Changing a nanobody against a COG4315 family lipoprotein

The target is a COG4315 family predicted lipoprotein from Cytophagales, possibly a single domain of it: MGKTLYGFKNDKFNKNNYTNQNAAHDAVWPIYETDQIVVPSTLDKNNFGSITLFGKKQLTYKGWPLYYFDQDGNTRGANKGISFPRAGVWPVVNKDIAAAPQ

The starting nanobody, numbered sequentially rather than by an antibody scheme, was: QVQLQESGGGLVQAGGSLKLSCTASGLTFSDYSMGWFRQIARKKREFVASIEGIDGYTNYLDSVKGRFIISRDDAKNTLYLQMNSLKPEDTAVYYCAAAYEKYGGIYEAIIDYWGQGTQVTVSS

Co-folded model of the target and the binder:
Amino acid sequence: MGKTLYGFKNDKFNKNNYTNQNAAHDAVWPIYETDQIVVPSTLDKNNFGSITLFGKKQLTYKGWPLYYFDQDGNTRGANKGISFPRAGVWPVVNKDIAAAPQ
Amino acid sequence: QVQLQESGGGLVQAGGSLKLSCTASGLTFSDYSMGWFRQIARKKREFVASIEGIDGYTNYLDSVKGRFIISRDDAKNTLYLQMNSLKPEDTAVYYCAAAYEKYGGIYEAIIDYWGQGTQVTVSS
């Protein structure tokens, strides 16, 4: 139904450590903005939050700031980001993900 | 000011070897993942190999796996690329690249600093 959402391994609870306002840098892993309120049907609605980032609101899940991966495009179920640039850097966010570290 | 300086390029016969070096100044080398990119004439610059600063994780372009070996010596602020079994299609300008380690790897969109490049030419 929706595009795959990712977390970033170096983020902290409600803290985006990736996005830096460089257009090329930020375009690879765009933030999930809260004005795109289509709640992913596979996630628990009670675990969403948001953070303010450079004047935009980014959706979080269990404290993980949420991102898309540009190379997935608009293809449902595409998950090319699980291995780019290598496995473990951008895990897929699923319902049972552990909360982001403080 | 940050400076990355490549050396070790040159002309080599197919099947031969070269070792590239890149010396960094003006940065804390261990805070950076390092990589090599190459630009083949009239093509986009492409990723060749990377080595992460903290855990030493290496990654390679598929066409160079088993032939190229990336390494780093943090005490000397130097990145290396050992290139073996060279082919004419490896002919390119090779660039040293650095990205802040916490961006999680090496790919062109996140590179903070580039070297000036060194030419590698592989004759048939």

All structures and outcomes here were computed, and none was measured in an experiment.

The first mutant changed Gly105 to Ile in the binder's CDR3, where the glycine only grazed target Pro85. The result was a large predicted loss, with no reliable model of the complex. A branched side chain may not fit so close to the proline, or the loop may need glycine's flexible backbone.

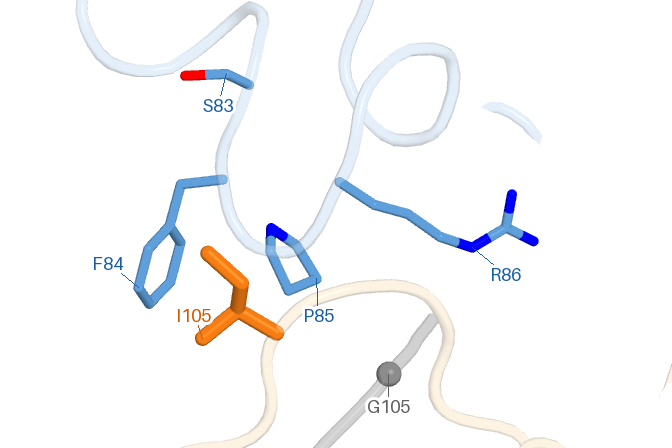
Gly105 (gray) to Ile (orange), overlaid on the parent's pose, with target Ser83, Phe84, Pro85 and Arg86 in blue. The close-ups each come from a single predicted structure, whose polar contacts are dashed; some don't hold up in repeat predictions, and the text doesn't count them.

A double mutant in CDR3 combined Lys102 to Gln with Tyr107 to Leu. The lysine's backbone had hydrogen-bonded to target Asn10, while the tyrosine had hydrogen-bonded to target Tyr18 and Trp29 and rested against Val28, Phe84 and Pro85. The pair was predicted to impair binding severely, and the binder's placement became uncertain. Glutamine can keep a backbone bond, whereas leucine lacks tyrosine's ring and hydroxyl, so suspicion fell on position 107, although the changes were not separated.

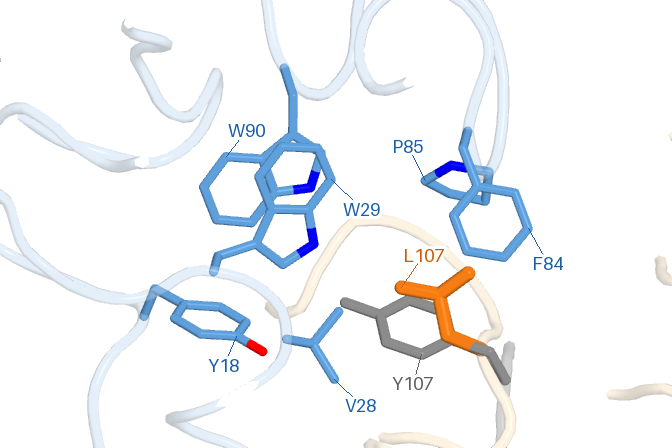
Tyr107 to Leu, with target Tyr18, Val28, Trp29, Phe84, Pro85 and Trp90.

The binder's Gly105, at the edge of target Pro85, was next changed to Glu. This was expected to hurt badly, and no dependable pose emerged. Since a charged and a hydrophobic replacement fared alike, the problem was probably the presence of a sizeable side chain.

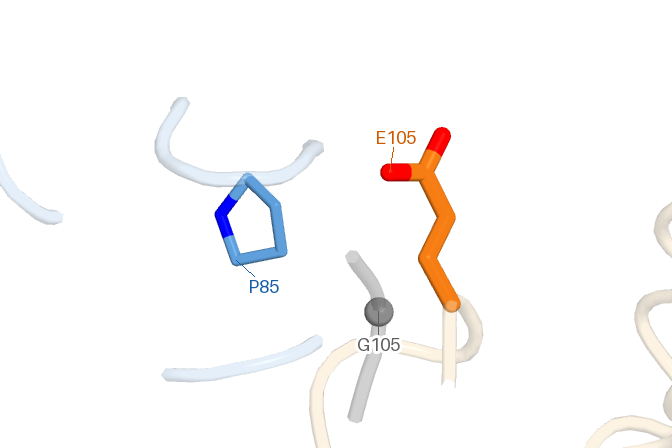
Gly105 to Glu, beside target Pro85.

In CDR2, Asp55 to Tyr replaced a residue that formed a salt bridge with target Arg86. Binding was predicted to diminish sharply, and the complex could not be modelled with confidence. Tyrosine removed the negative charge and added bulk, either of which could have disturbed the fit around the arginine.

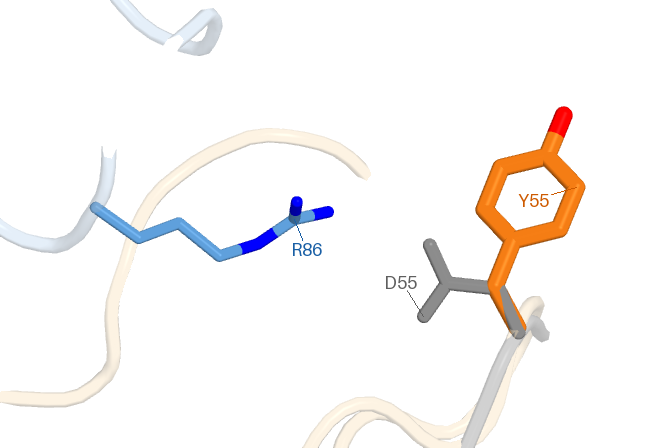
Asp55 to Tyr, overlaid on the parent's pose, with target Arg86.

Another mutant paired Asp55 to Met with Tyr107 to Arg, altering both a partner of target Arg86 and the ring lying among target Tyr18, Val28, Trp29, Phe84 and Pro85. A large predicted loss followed, without a trustworthy pose. Methionine cannot form a salt bridge, and arginine brought charge to a mostly hydrophobic patch, so either change could have been responsible.

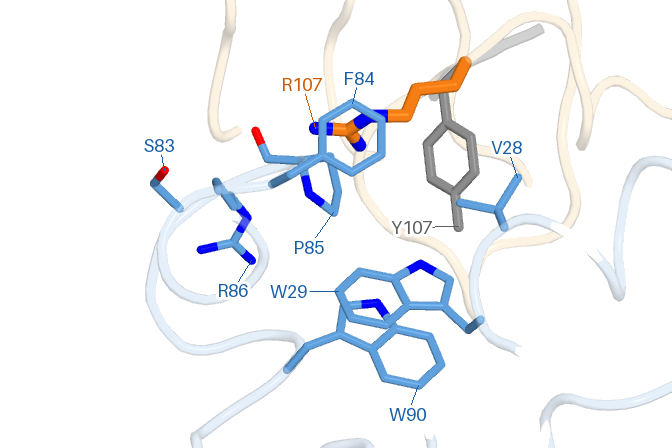
Tyr107 to Arg, overlaid on the parent's pose, with target residues including Val28, Trp29, Phe84 and Pro85.

Tyr107 to Phe removed only the hydroxyl from the binder side chain that hydrogen-bonded to target Tyr18 and Trp29. It was predicted to impair binding greatly, and the binder had no well-defined position. Because the ring remained, this suggested that hydrophobic packing was insufficient and that the site also needed its polar groups satisfied.

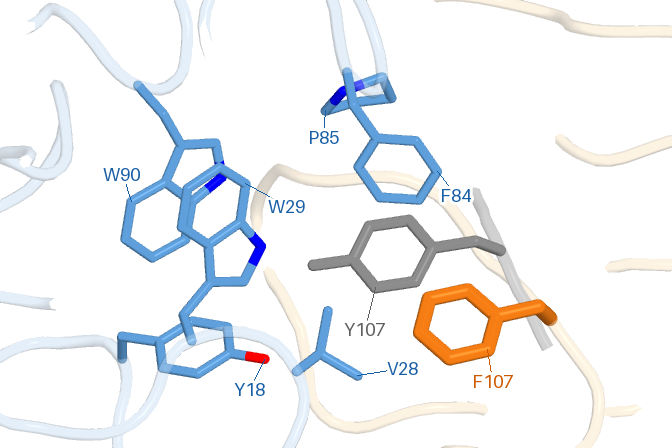
Tyr107 to Phe, with target Tyr18, Val28, Trp29, Phe84, Pro85 and Trp90.

Ile54 to Thr changed a CDR2 residue with no persistent contact with the target. This was expected to help, and the mutant became the parent sequence. Threonine made no lasting contact either, so the contacts did not explain the gain. A smaller, more polar residue may have suited the loop that faced target Arg86.

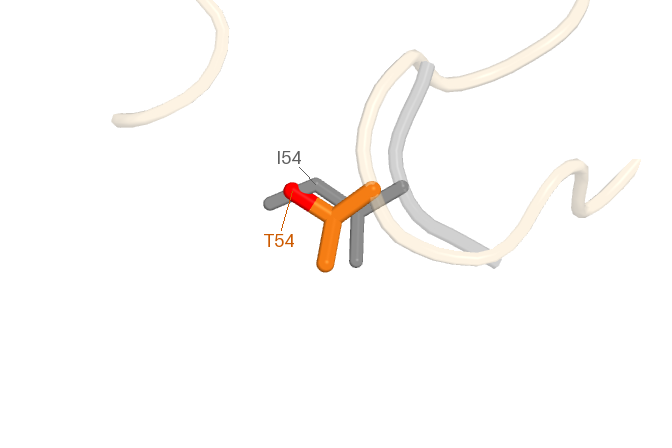
Ile54 to Thr, with no target residue near enough to draw.

On this parent, Tyr57 to Gln replaced a CDR2 ring that lay against target Arg86. The predicted loss was large, and the binding arrangement became uncertain. An aromatic face can support arginine's flat, charged end, which a flexible amide probably does less well.

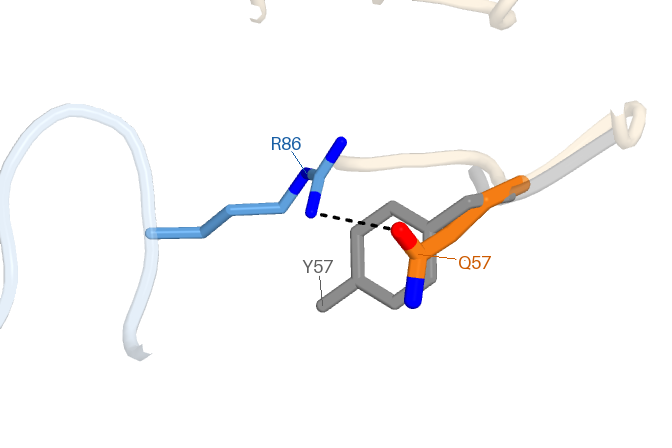
Tyr57 to Gln, with target Arg86.

The same binder residue, Tyr57, was then changed to Phe at its contact with target Arg86. Predicted binding was essentially unchanged, and the parent sequence was kept. Phenylalanine still leaned on the arginine, implying that the ring mattered here and the hydroxyl was dispensable, unlike at binder position 107.

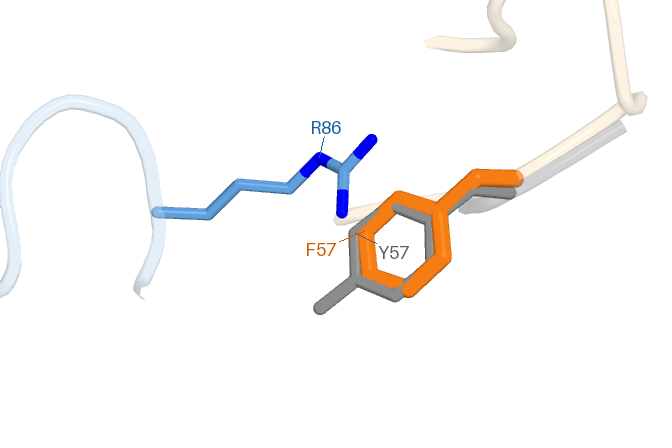
Tyr57 to Phe, with target Arg86.

Glu52 to Asp shortened another CDR2 side chain that formed a salt bridge with target Arg86. The change was expected to hurt, and it yielded no reliable pose. The charge was preserved, so the shorter acid may have been less well placed in this parent.

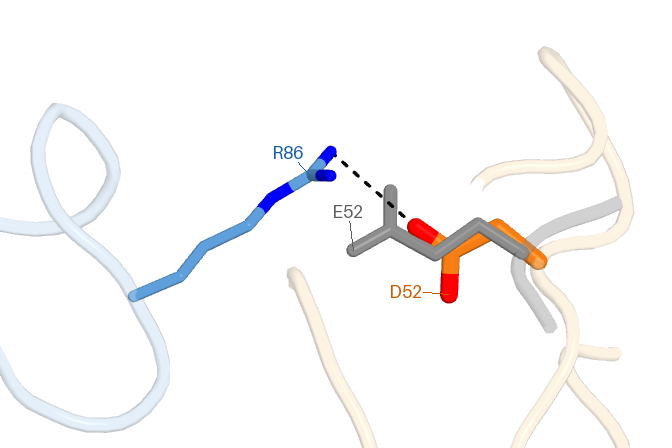
Glu52 to Asp, with target Arg86.

Asp55 to Tyr was tried again, now in the parent carrying Thr54, where the aspartate only brushed target Arg86. Once more binding was predicted to diminish sharply, with no convincing placement. A broken salt bridge was therefore unlikely to be the whole explanation, and the ring's bulk or the loss of nearby negative charge may have contributed.

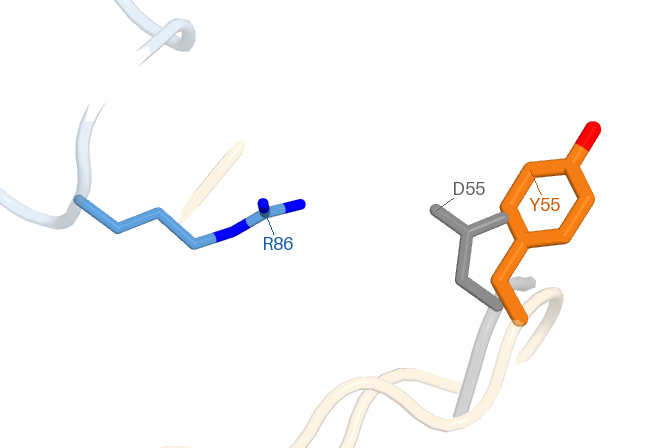
Asp55 to Tyr, overlaid on the parent's pose, with target Arg86.

The next mutant combined Glu52 to Asp with Tyr100 to Leu. The glutamate had been paired with target Arg86, while the CDR3 tyrosine had no stable contact with the target. Together they were predicted to boost binding greatly, and both entered the parent sequence. Asp52 kept the salt bridge, and Leu100 made no steady contact. Elsewhere, binder Tyr103 settled against target Tyr18 and gave up its hydrogen bond to target Asn20, while binder Ile110 lost contact with target Tyr18. Since Asp52 alone had been a predicted loss in the same parent, Leu100 made the difference, perhaps by letting CDR3 rearrange. Leu100 was not tried alone, so it may or may not have needed Asp52.

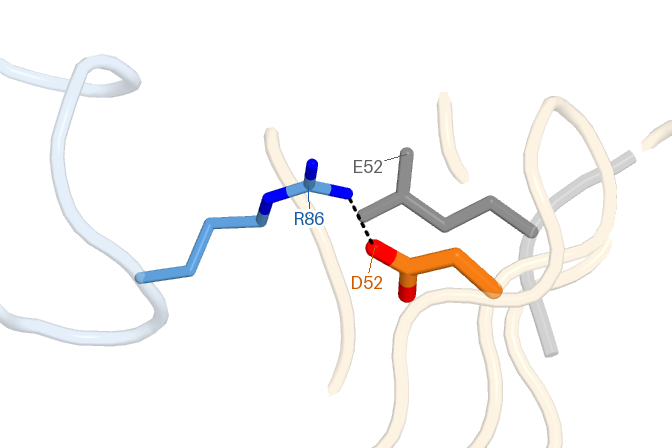
Glu52 to Asp, from the mutant also carrying Tyr100 to Leu, with target Arg86.

Gly53 to Ala added a methyl group at a CDR2 position that had no regular contact with the target. It was predicted to impair binding and was not kept. Alanine gained no contact, leaving the cause unclear, though it may have restricted the backbone next to binder Asp52.

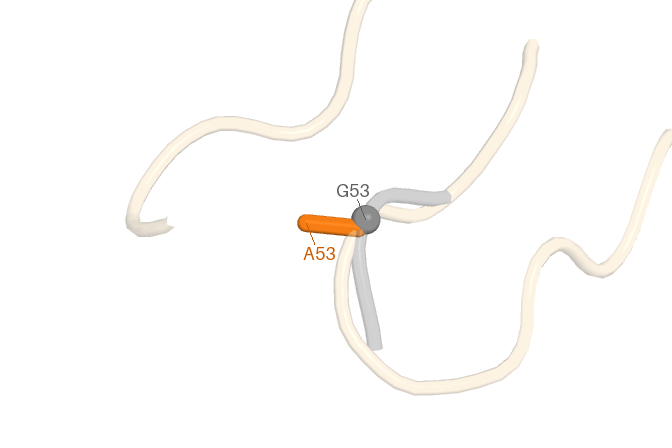
Gly53 to Ala, with no target residue near enough to draw.

Asp112 to Glu lengthened an acidic CDR3 residue that made no sustained contact with the target. This gave a predicted gain and was carried into the parent sequence. The glutamate also lacked a steady target partner, so any benefit was presumably indirect, perhaps through the base of the loop.

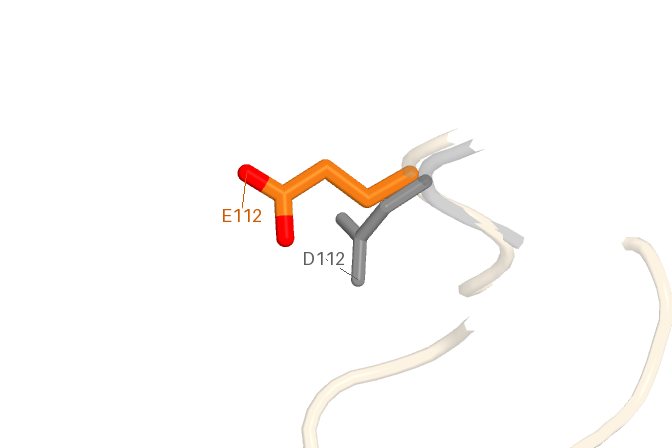
Asp112 to Glu, with no target residue near enough to draw.

Tyr57 to Ala removed the binder ring resting on target Arg86. Binding was predicted to diminish. Alanine scarcely reached the arginine, and the salt bridge from binder Asp55, present in this parent, disappeared too. The ring may thus have held Arg86 in position for the acid. The predicted loss was milder than with glutamine, but the parents differed.

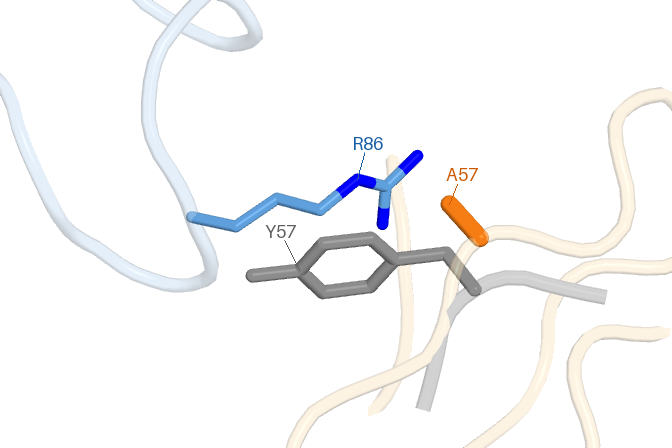
Tyr57 to Ala, with target Arg86.

Tyr107 to Asn put a short polar side chain in place of the binder ring that bonded to target Tyr18 and Trp29 and lay against Val28, Phe84 and Pro85. This was expected to hurt considerably. Of those contacts, only the one with Phe84 survived. Asparagine can form hydrogen bonds, but it was probably too short to reach tyrosine's partners or fill the space.

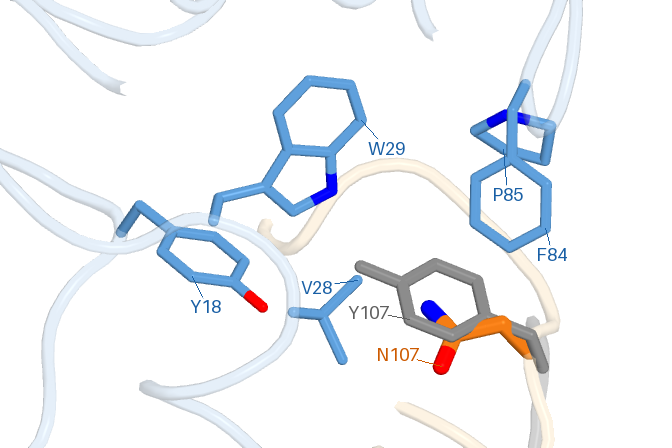
Tyr107 to Asn, with target Tyr18, Val28, Trp29, Phe84 and Pro85.

Ile106 to Val and Ile110 to Val together trimmed CDR3 residues that had, respectively, grazed target Pro85 and pressed against target His25. The outcome was a predicted loss, and the parent sequence stood. Val106 had no steady contact, Val110 touched target Tyr18 as well as His25, and binder Tyr103 regained its hydrogen bond to target Asn20. These added contacts brought no predicted benefit, possibly because the smaller residues fitted less snugly, and neither change could be blamed alone.

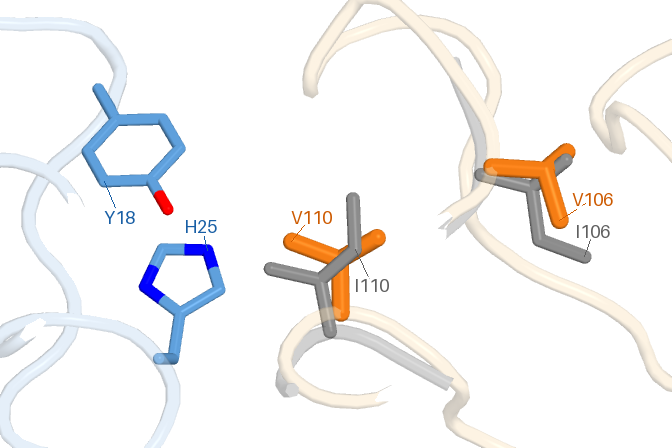
Ile110 to Val and Ile106 to Val, with target Tyr18 and His25.

The best design carried Glu52 to Asp, Ile54 to Thr, Tyr100 to Leu and Asp112 to Glu. It had a confidently modelled interface and a large predicted gain over the start, and its sequence was: QVQLQESGGGLVQAGGSLKLSCTASGLTFSDYSMGWFRQIARKKREFVASIDGTDGYTNYLDSVKGRFIISRDDAKNTLYLQMNSLKPEDTAVYYCAAALEKYGGIYEAIIEYWGQGTQVTVSS

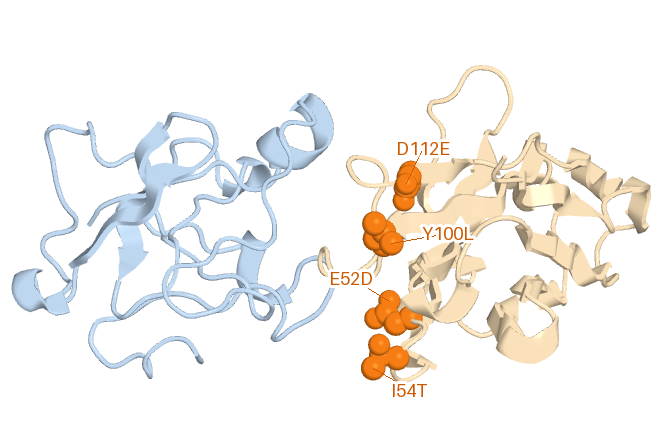
The final complex, with the target pale blue, the binder pale orange and the side chains that differ from the start as orange spheres.

For this target, the predictions favored tyrosine at binder position 107, with a ring to cover target Val28, Phe84 and Pro85 and a hydroxyl to reach Tyr18 and Trp29. Around target Arg86, they favored acids at binder positions 52 and 55 and an aromatic ring, Tyr or Phe, at 57. The rest of the modelled interface came from CDR3, with Tyr103 against target Tyr18 and His25, Ile110 against target His25, Ala109 against target Ala24, and the backbone of Lys102 bonded to target Asn10.

Away from direct contact, the predictions favored Thr54, Leu100 and Glu112 in the binder, with Asp52 favored only alongside Leu100. They argued against replacing Tyr107, adding side chains at Gly53 or Gly105, putting tyrosine at 55, removing the ring at 57, or shortening Ile106 and Ile110 together.